# A nanobody against a MobA-annotated protein from Chloroflexales, followed swap by swap

The surface this nanobody covers is a mixed one: an edge of polar and charged strand residues, a greasy patch formed by helix and strand, and a loop carrying a lone proline. The target is annotated as molybdopterin-guanine dinucleotide biosynthesis protein A, and the sequence used may be only one domain of it. The structures are all models, and every verdict on binding is a prediction drawn from how the modelled interface scores; nothing here is measured.

Target sequence: MFARVQSVEPSDGQRVRVVFTTGEEREIDLSPYIATGPIFALVRTDPAFFRTVFVDGGTVAWPNGADIDPDVLYHGRTPPWAEATLYTEESRSR
Starting nanobody: QVQLVESGGGLVQAGGSLRLSCAASGYTESILAMGWFRQAPGKEREGVAAMISEDGKTLYADSVKGRFTISRDKGKNTVYLQMDSLKPEDTATYYCAAVNVTSGGYNTAQWGQGTQVTVSS

The predicted pose of the binder on its target:
Amino acid sequence: MFARVQSVEPSDGQRVRVVFTTGEEREIDLSPYIATGPIFALVRTDPAFFRTVFVDGGTVAWPNGADIDPDVLYHGRTPPWAEATLYTEESRSR
Amino acid sequence: QVQLVESGGGLVQAGGSLRLSCAASGYTESILAMGWFRQAPGKEREGVAAMISEDGKTLYADSVKGRFTISRDKGKNTVYLQMDSLKPEDTATYYCAAVNVTSGGYNTAQWGQGTQVTVSS
């Protein structure tokens, strides 16, 4: 399934309410998706910056250029790289 | 609605400086953050610098930290990007962006038309 984000609204904590182009509305905890990586540092540590989240070309994005693939949000809560890390120590080289 | 007008781009020698301006108009009280992105041909658009409207906190891409400075004129809803020690790899179209909250409660972004910065070696 091919999904894009139509609108995003920050909610409590590190959650957002999204409407997908499919018409589905969901509240999603973004903490697994912003937990690592230097580009997400302010997203995860600064509540005011987190709340500047917006839609950029169907992605969930922030003003520093950080973004999250909408298919990841639509199909699951665990990013592929996080799943690989959980099951094999060598996944970090991918 | 928010409208953005960029200016200040141009051609400059490596090591030189440019100052970009982005003036916001319209429903500017809804702006949560303003910032700058850039895109070189064949590359993805990347964030350069941003300022959170609430507290003036600034952030920078690692590639420009120490060389670029974002600032604002609160009275006129204008942000500036001072670009010093320019390098050929800074060559790109620079876009101003503003994130604002809509009456429906969700966030949206407005983009300027872009201004070209070309740094010759």

Residues are numbered sequentially along each chain shown, so the nanobody numbers do not follow an antibody scheme.

In the starting model, CDR3 does much of the work. The binder's Asn107 lies against the target's Pro10, Val53 and Phe54, pairs through its backbone with Val8, and hydrogen-bonds through its side chain to the backbone of Arg51 and Val53. Tyr106 sits over Ser7 and Glu9, while Val99, Ala109 and the framework's Trp111 cover Phe54. CDR2 lies across Leu42 and Phe49 through Ile52 and Leu59, and its Lys57 forms a salt bridge with Asp46. CDR1 meets Thr52. In the framework, Phe37 touches Pro63 and Arg45 forms a salt bridge with Asp56. This design is the first baseline.

Step 1. The swap is A33L + Y106F. In silico, the variant's affinity declines relative to the baseline, which stays as it was. Binder Ala33, in CDR1, rests on the target's Thr52 and Pro63, and Tyr106, in CDR3, on Ser7 and Glu9. The new contacts cannot be modelled reliably. Phenylalanine lacks tyrosine's hydroxyl, which may suit polar Ser7 and Glu9 less well, but the paired edits leave the blame unassigned.

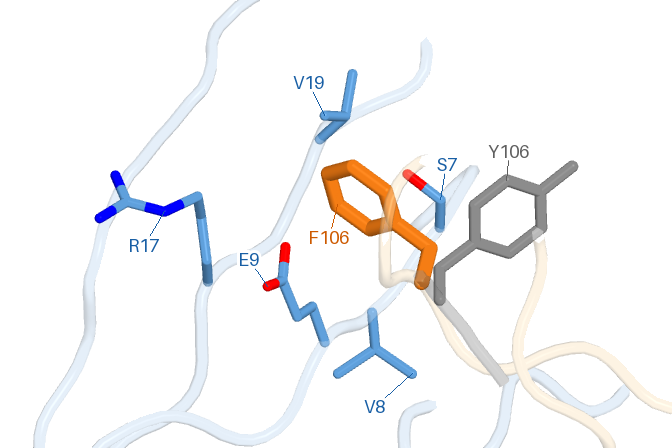
Close-up of Y106F near target residues Ser7, Val8 and Glu9, with the old side chain gray, the new one orange and the target blue. In every panel, a dashed line is a polar contact in that particular model; the text counts only contacts that most of the models share.

Step 2. The swap is K57H + N107T. In this variant, the bond with the target is predicted to be weaker than in the baseline, which is kept. Lys57, in CDR2, loses its modelled salt bridge with the target's Asp46, and Asn107, in CDR3, its network around Val8, Arg51, Val53 and Phe54; no trustworthy contacts replace them. Threonine has no side-chain amide, so it is probably a poor stand-in for asparagine here, though histidine's share is unknown.

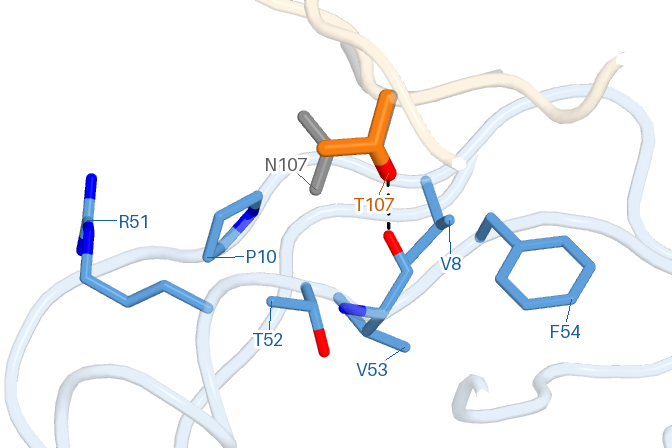
Close-up of N107T, with target residues Val8, Pro10, Arg51, Thr52, Val53 and Phe54 drawn.

Step 3. The swap is Y106S, on its own. Its predicted effect is favorable for binding, and the variant becomes the baseline. The CDR3 tyrosine rests on the target's Ser7 and Glu9; the serine makes only light contact with Ser7, Val8 and Glu9. Less contact does not explain a gain. A small polar side chain may simply suit this polar strand better than a large aromatic one, and as the only edit, the serine accounts for the predicted improvement.

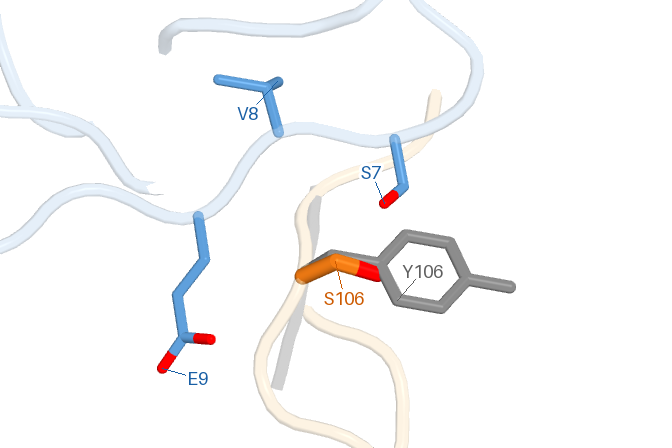
Close-up of Y106S, with target residues Ser7, Val8 and Glu9 drawn.

Step 4. The swap is A50N + L59F, both in CDR2. In silico, the variant's affinity improves over the baseline, and both edits are carried forward. Ala50 only grazes the target's Pro63, whereas Asn50 rests firmly against it, plausibly because asparagine is larger. At position 59, leucine touches Leu42, Phe49 and Asn64, while phenylalanine keeps only Leu42. The model therefore shows contact gained at one position and lost at the other, and the benefit cannot be divided between them.

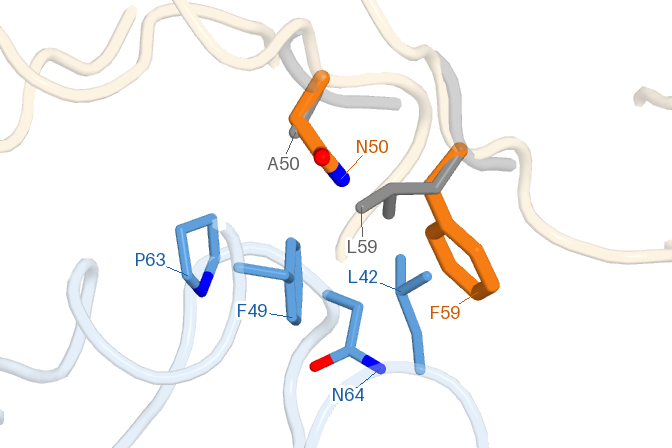
Close-up of L59F and A50N, with target residues Leu42, Phe49, Pro63 and Asn64 drawn.

Step 5. The swap is K57R + G105A. In this variant, the bond with the target is predicted to be much weaker than in the baseline, which stays in place. Yet Arg57, in CDR2, keeps the salt bridge to the target's Asp46, and in CDR3 both Ala105 and the neighboring Ser106 settle more closely on Glu9. The contacts do not explain so large a loss, and the pairing hides which edit causes it.

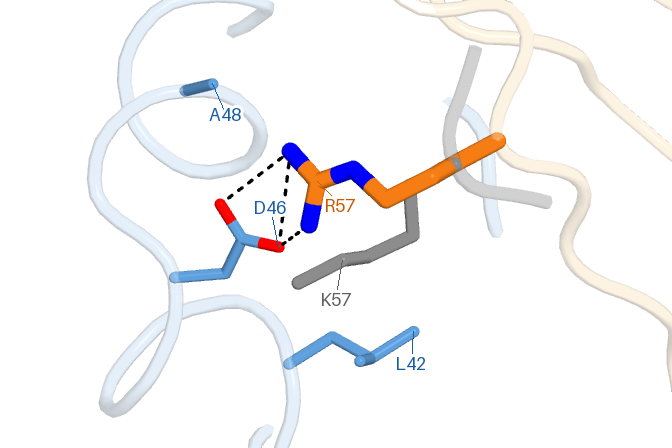
Close-up of K57R, with target residues Leu42, Asp46 and Ala48 drawn.

Step 6. The swap is I52L + F59D, again in CDR2. Its predicted effect is strongly favorable for binding, and the variant becomes the baseline. Ile52 covers the target's Phe49; Leu52 covers Phe49 and Ala48 as well, a modest hydrophobic gain that may help. Asp59 still lies against Leu42, as Phe59 does, and the framework's Trp111 picks up contact with Phe54. These changes look small beside the size of the predicted gain, which belongs to the pair.

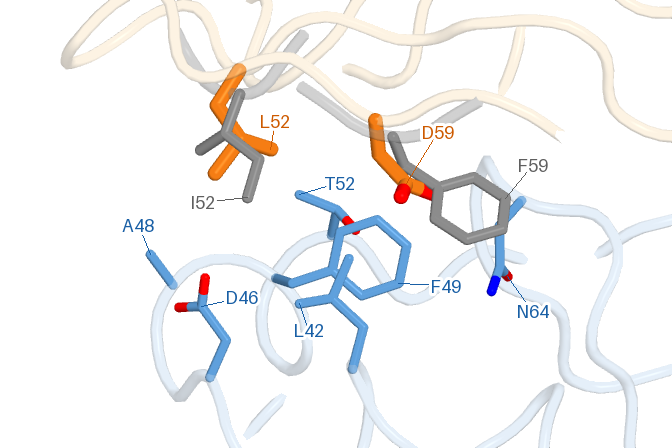
Close-up of I52L and F59D, with target residues Leu42, Asp46, Ala48, Phe49, Thr52 and Asn64 drawn.

Step 7. The swap is N50W + K57Y. In silico, the variant's affinity declines sharply relative to the baseline, which is retained. Asn50 sits on the target's Pro63 and Lys57 bridges to Asp46; once both are replaced, neither position has a dependable modelled contact. Tyrosine carries no positive charge to offer Asp46, a likely part of the problem, but the bulky tryptophan arrives at the same time and may matter as much.

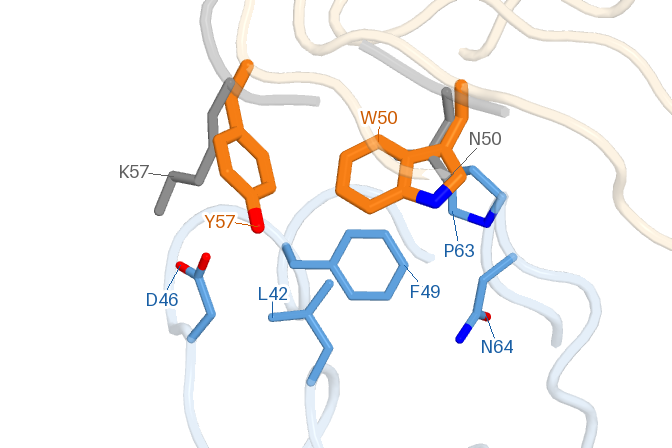
Close-up of N50W and K57Y, with target residues Leu42, Asp46, Phe49, Pro63 and Asn64 drawn.

Step 8. The swap is N50H + G105N. In this variant, the bond with the target is predicted to be about as strong as in the baseline, which does not change. His50 keeps Asn50's contact with the target's Pro63 and adds Phe49, while Asn105, in CDR3, meets Glu9 as lightly as the glycine does. Histidine is also polar, which may be why it is tolerated, although two opposing effects could equally cancel.

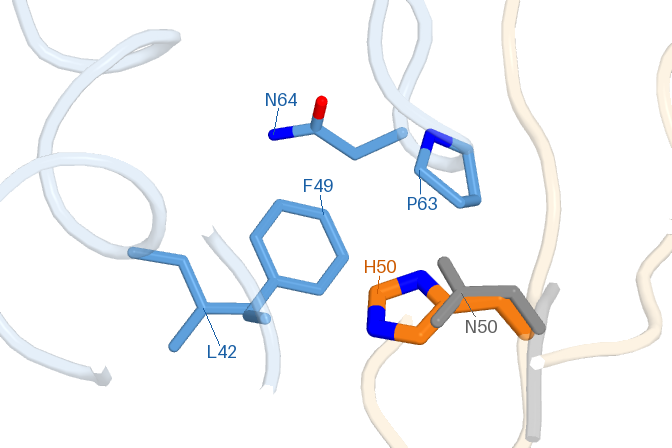
Close-up of N50H, with target residues Leu42, Phe49, Pro63 and Asn64 drawn.

Step 9. The swap is N50S + G104S. Its predicted effect is unfavorable for binding, and the baseline stands. Ser50 still rests on the target's Pro63, and Ser104, in CDR3, touches Glu9 as slightly as Gly104 does. Elsewhere the model even gains: Ala33 reaches Pro63, Lys57 reaches Leu42, and Asp59 hydrogen-bonds to Asn64. The contacts therefore offer no explanation for the decline.

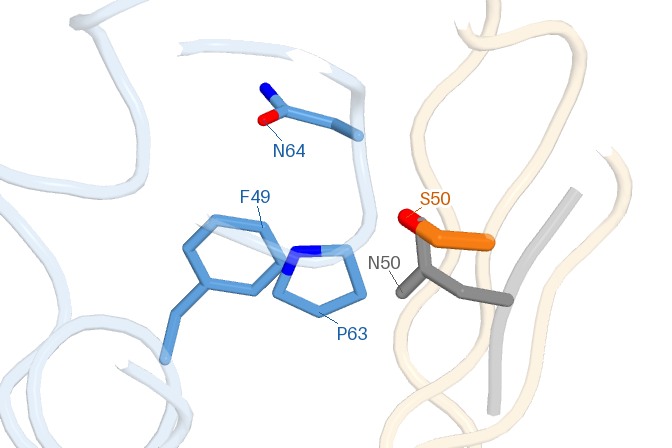
Close-up of N50S, with target residues Phe49, Pro63 and Asn64 drawn.

Step 10. The swap is N50A + T108P. In silico, the variant's affinity falls far below the baseline, which remains. Asn50 rests on the target's Pro63, and Thr108, in CDR3, brushes Phe54; neither replacement has a contact that can be modelled with confidence. Alanine gives up asparagine's size and polarity, which may cost something, but the proline enters CDR3 at the same time and the two effects cannot be separated.

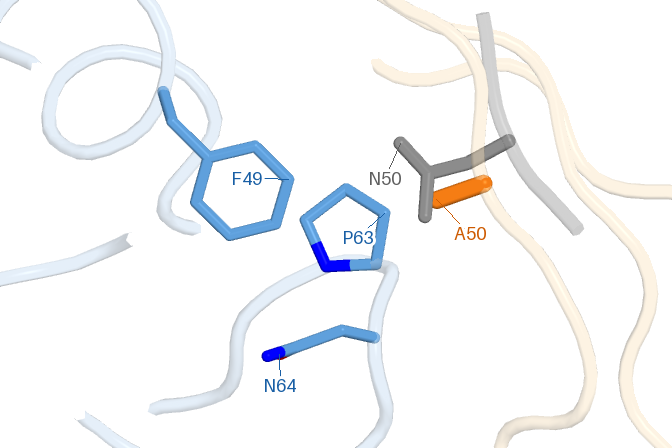
Close-up of N50A, with target residues Phe49, Pro63 and Asn64 drawn.

Step 11. The swap is L52W, alone. In this variant, the bond with the target is predicted to be far weaker than in the baseline, which is unchanged. Leu52, in CDR2, covers the target's Ala48 and Phe49, and no reliable contact is modelled for the tryptophan. The much larger side chain is probably too bulky for this spot. With no second edit, the predicted loss belongs to position 52.

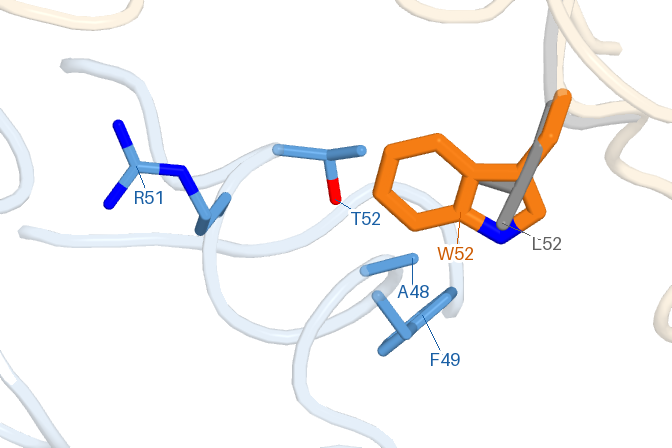
Close-up of L52W laid onto the earlier design's pose, with target residues Ala48, Phe49, Arg51 and Thr52 drawn.

Step 12. The swap is N50A + D59L. Its predicted effect is strongly unfavorable for binding, and the baseline holds. Ala50 stays on the target's Pro63, while Leu59 covers Leu42 and adds Phe49. Ala33 also gains Pro63, and Asn107 gains Val53. More contact accompanies a worse prediction, so contacts alone do not explain it; the loss of a polar side chain at both positions may contribute.

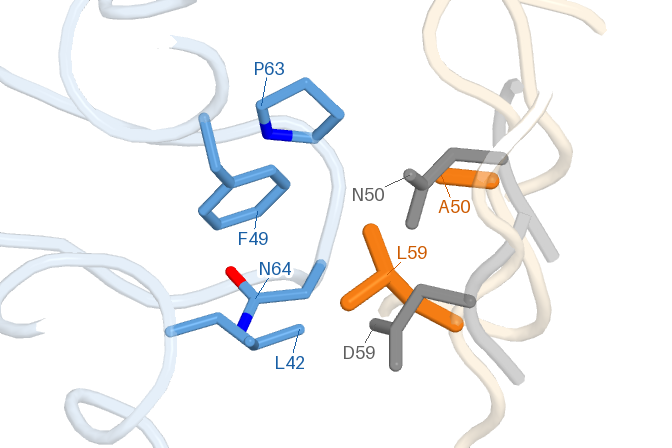
Close-up of D59L and N50A, with target residues Leu42, Phe49, Pro63 and Asn64 drawn.

Step 13. The swap is N107D + T108M, both in CDR3. In silico, the variant's affinity drops far below the baseline, which is kept. Asn107 pairs through its backbone with the target's Val8, hydrogen-bonds through its side chain to the backbone of Arg51 and Val53, and covers Phe54. None of this can be confirmed for Asp107. Exchanging a neutral amide for a negative charge probably disturbs that role, though Met108 may share the blame.

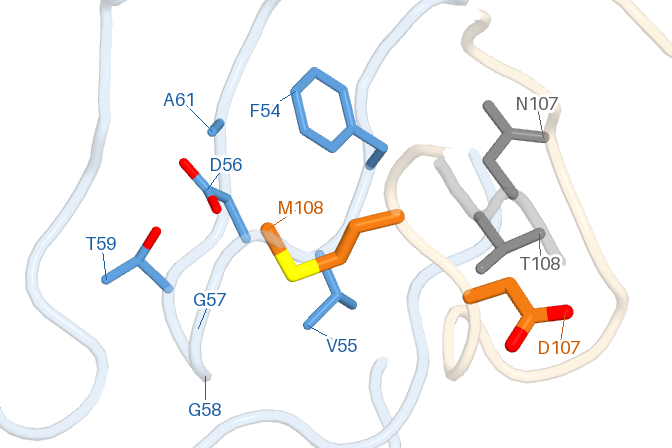
Close-up of N107D and T108M laid onto the earlier design's pose, with target residues including Phe54, Val55 and Asp56 drawn.

Step 14. The swap is S106E + A109P, also in CDR3. In this variant, the bond with the target is predicted to be far weaker than in the baseline, which stays. Ser106 lightly meets the target's Ser7, Val8 and Glu9, and Ala109 covers Phe54; neither new residue has a reliable modelled contact. Glu106 would bring a negative charge near Glu9, so repulsion is a likely contributor, but the proline's part remains unknown.

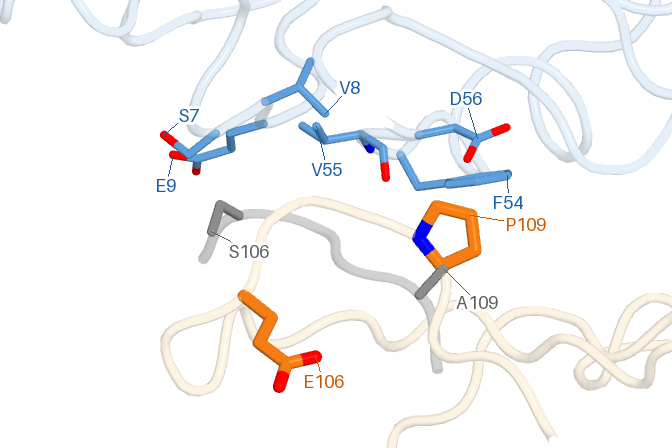
Close-up of S106E and A109P laid onto the earlier design's pose, with target residues Ser7, Val8, Glu9, Phe54, Val55 and Asp56 drawn.

Step 15. The swap is G104W + T108V. Its predicted effect is unfavorable for binding, and the baseline is not replaced. Despite its size, Trp104 touches the target's Glu9 no more than glycine does, and Val108 only skims Phe54, like the threonine before it. Asn107 gains contact with Val53. Nothing in these contacts explains the decline.

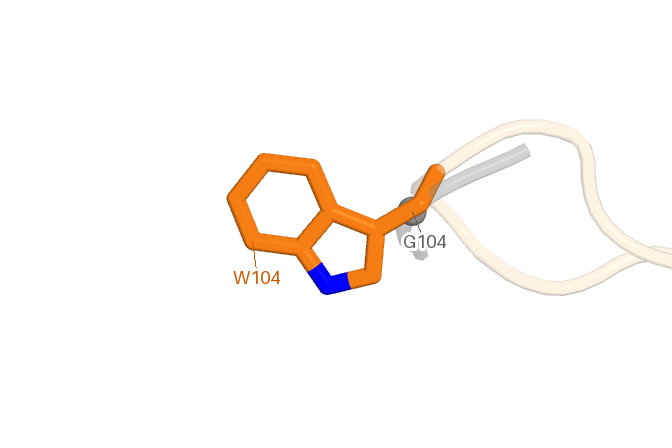
Close-up of G104W, with no target residue close enough to be drawn.

Step 16. The swap is L32N + A33L, both in CDR1. In silico, the variant's affinity declines relative to the baseline, which is again retained. Asn32 keeps Leu32's contact with the target's Thr52 and adds a side-chain hydrogen bond to the backbone of Arg51. Leu33 extends from Thr52 to Phe49 and Pro63. The model thus shows more contact but a poorer prediction, and it gives no clear reason why.

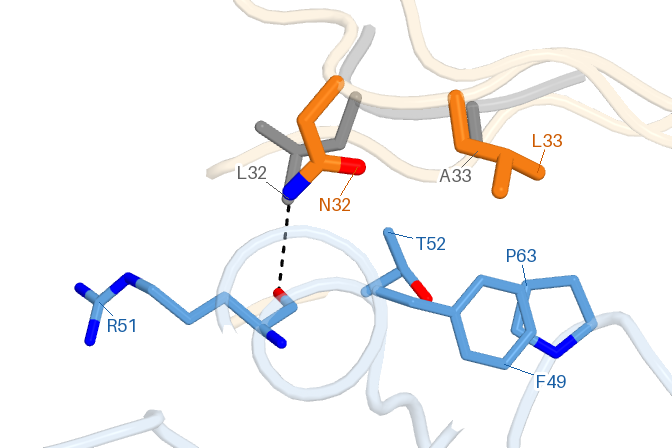
Close-up of A33L and L32N, with target residues Phe49, Arg51, Thr52 and Pro63 drawn.

The best design is therefore the one adopted at step 6. It differs from the start by A50N, I52L, L59D and Y106S, and is predicted to bind far better.

Final nanobody: QVQLVESGGGLVQAGGSLRLSCAASGYTESILAMGWFRQAPGKEREGVANMLSEDGKTDYADSVKGRFTISRDKGKNTVYLQMDSLKPEDTATYYCAAVNVTSGGSNTAQWGQGTQVTVSS

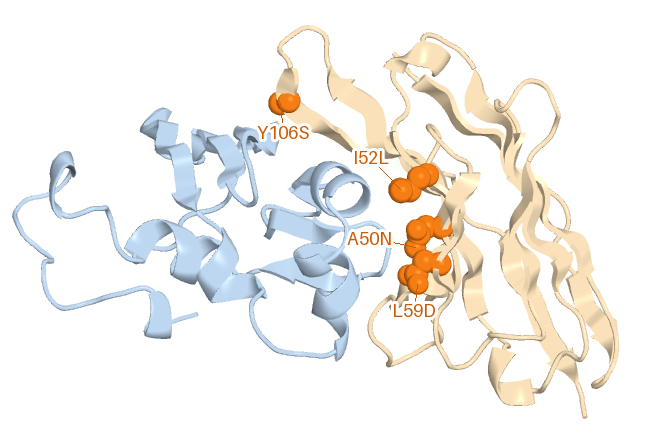
The whole final complex, with the target pale blue, the binder pale orange and the side chains that differ from the start shown as orange spheres.

What this target seems to want is a binder whose side chains match its patches, not one that simply touches more of it. Along the polar strand, the predictions favor a small polar residue at 106: serine alone improves on tyrosine, while phenylalanine and glutamate appear only in losing pairs. Next to it, asparagine at 107 is best left alone, since threonine and aspartate both coincide with losses, each alongside another edit.

In CDR2, position 52 favors a medium-sized aliphatic residue over Ala48 and Phe49. Leucine arrives in a winning pair, and tryptophan fails by itself. Position 50, facing Pro63, favors asparagine, with histidine perhaps equivalent; serine, alanine and tryptophan all sit in losing pairs. At 59, aspartate beside Leu42 belongs to the best design, and a return to leucine coincides with a large loss, but no step isolates it. Lysine at 57 is worth keeping opposite Asp46. Charge alone may not be enough, since the arginine pair keeps the salt bridge and still does badly.

Around these, the predictions favor keeping Leu32 and Ala33 near Thr52, and Ala109 over Phe54, although every change there was made in company. The same caution covers 104, 105 and 108, where no edit brings a predicted gain. What to avoid, then, is bulk at 52, negative charge near Glu9, and extra contact pursued for its own sake.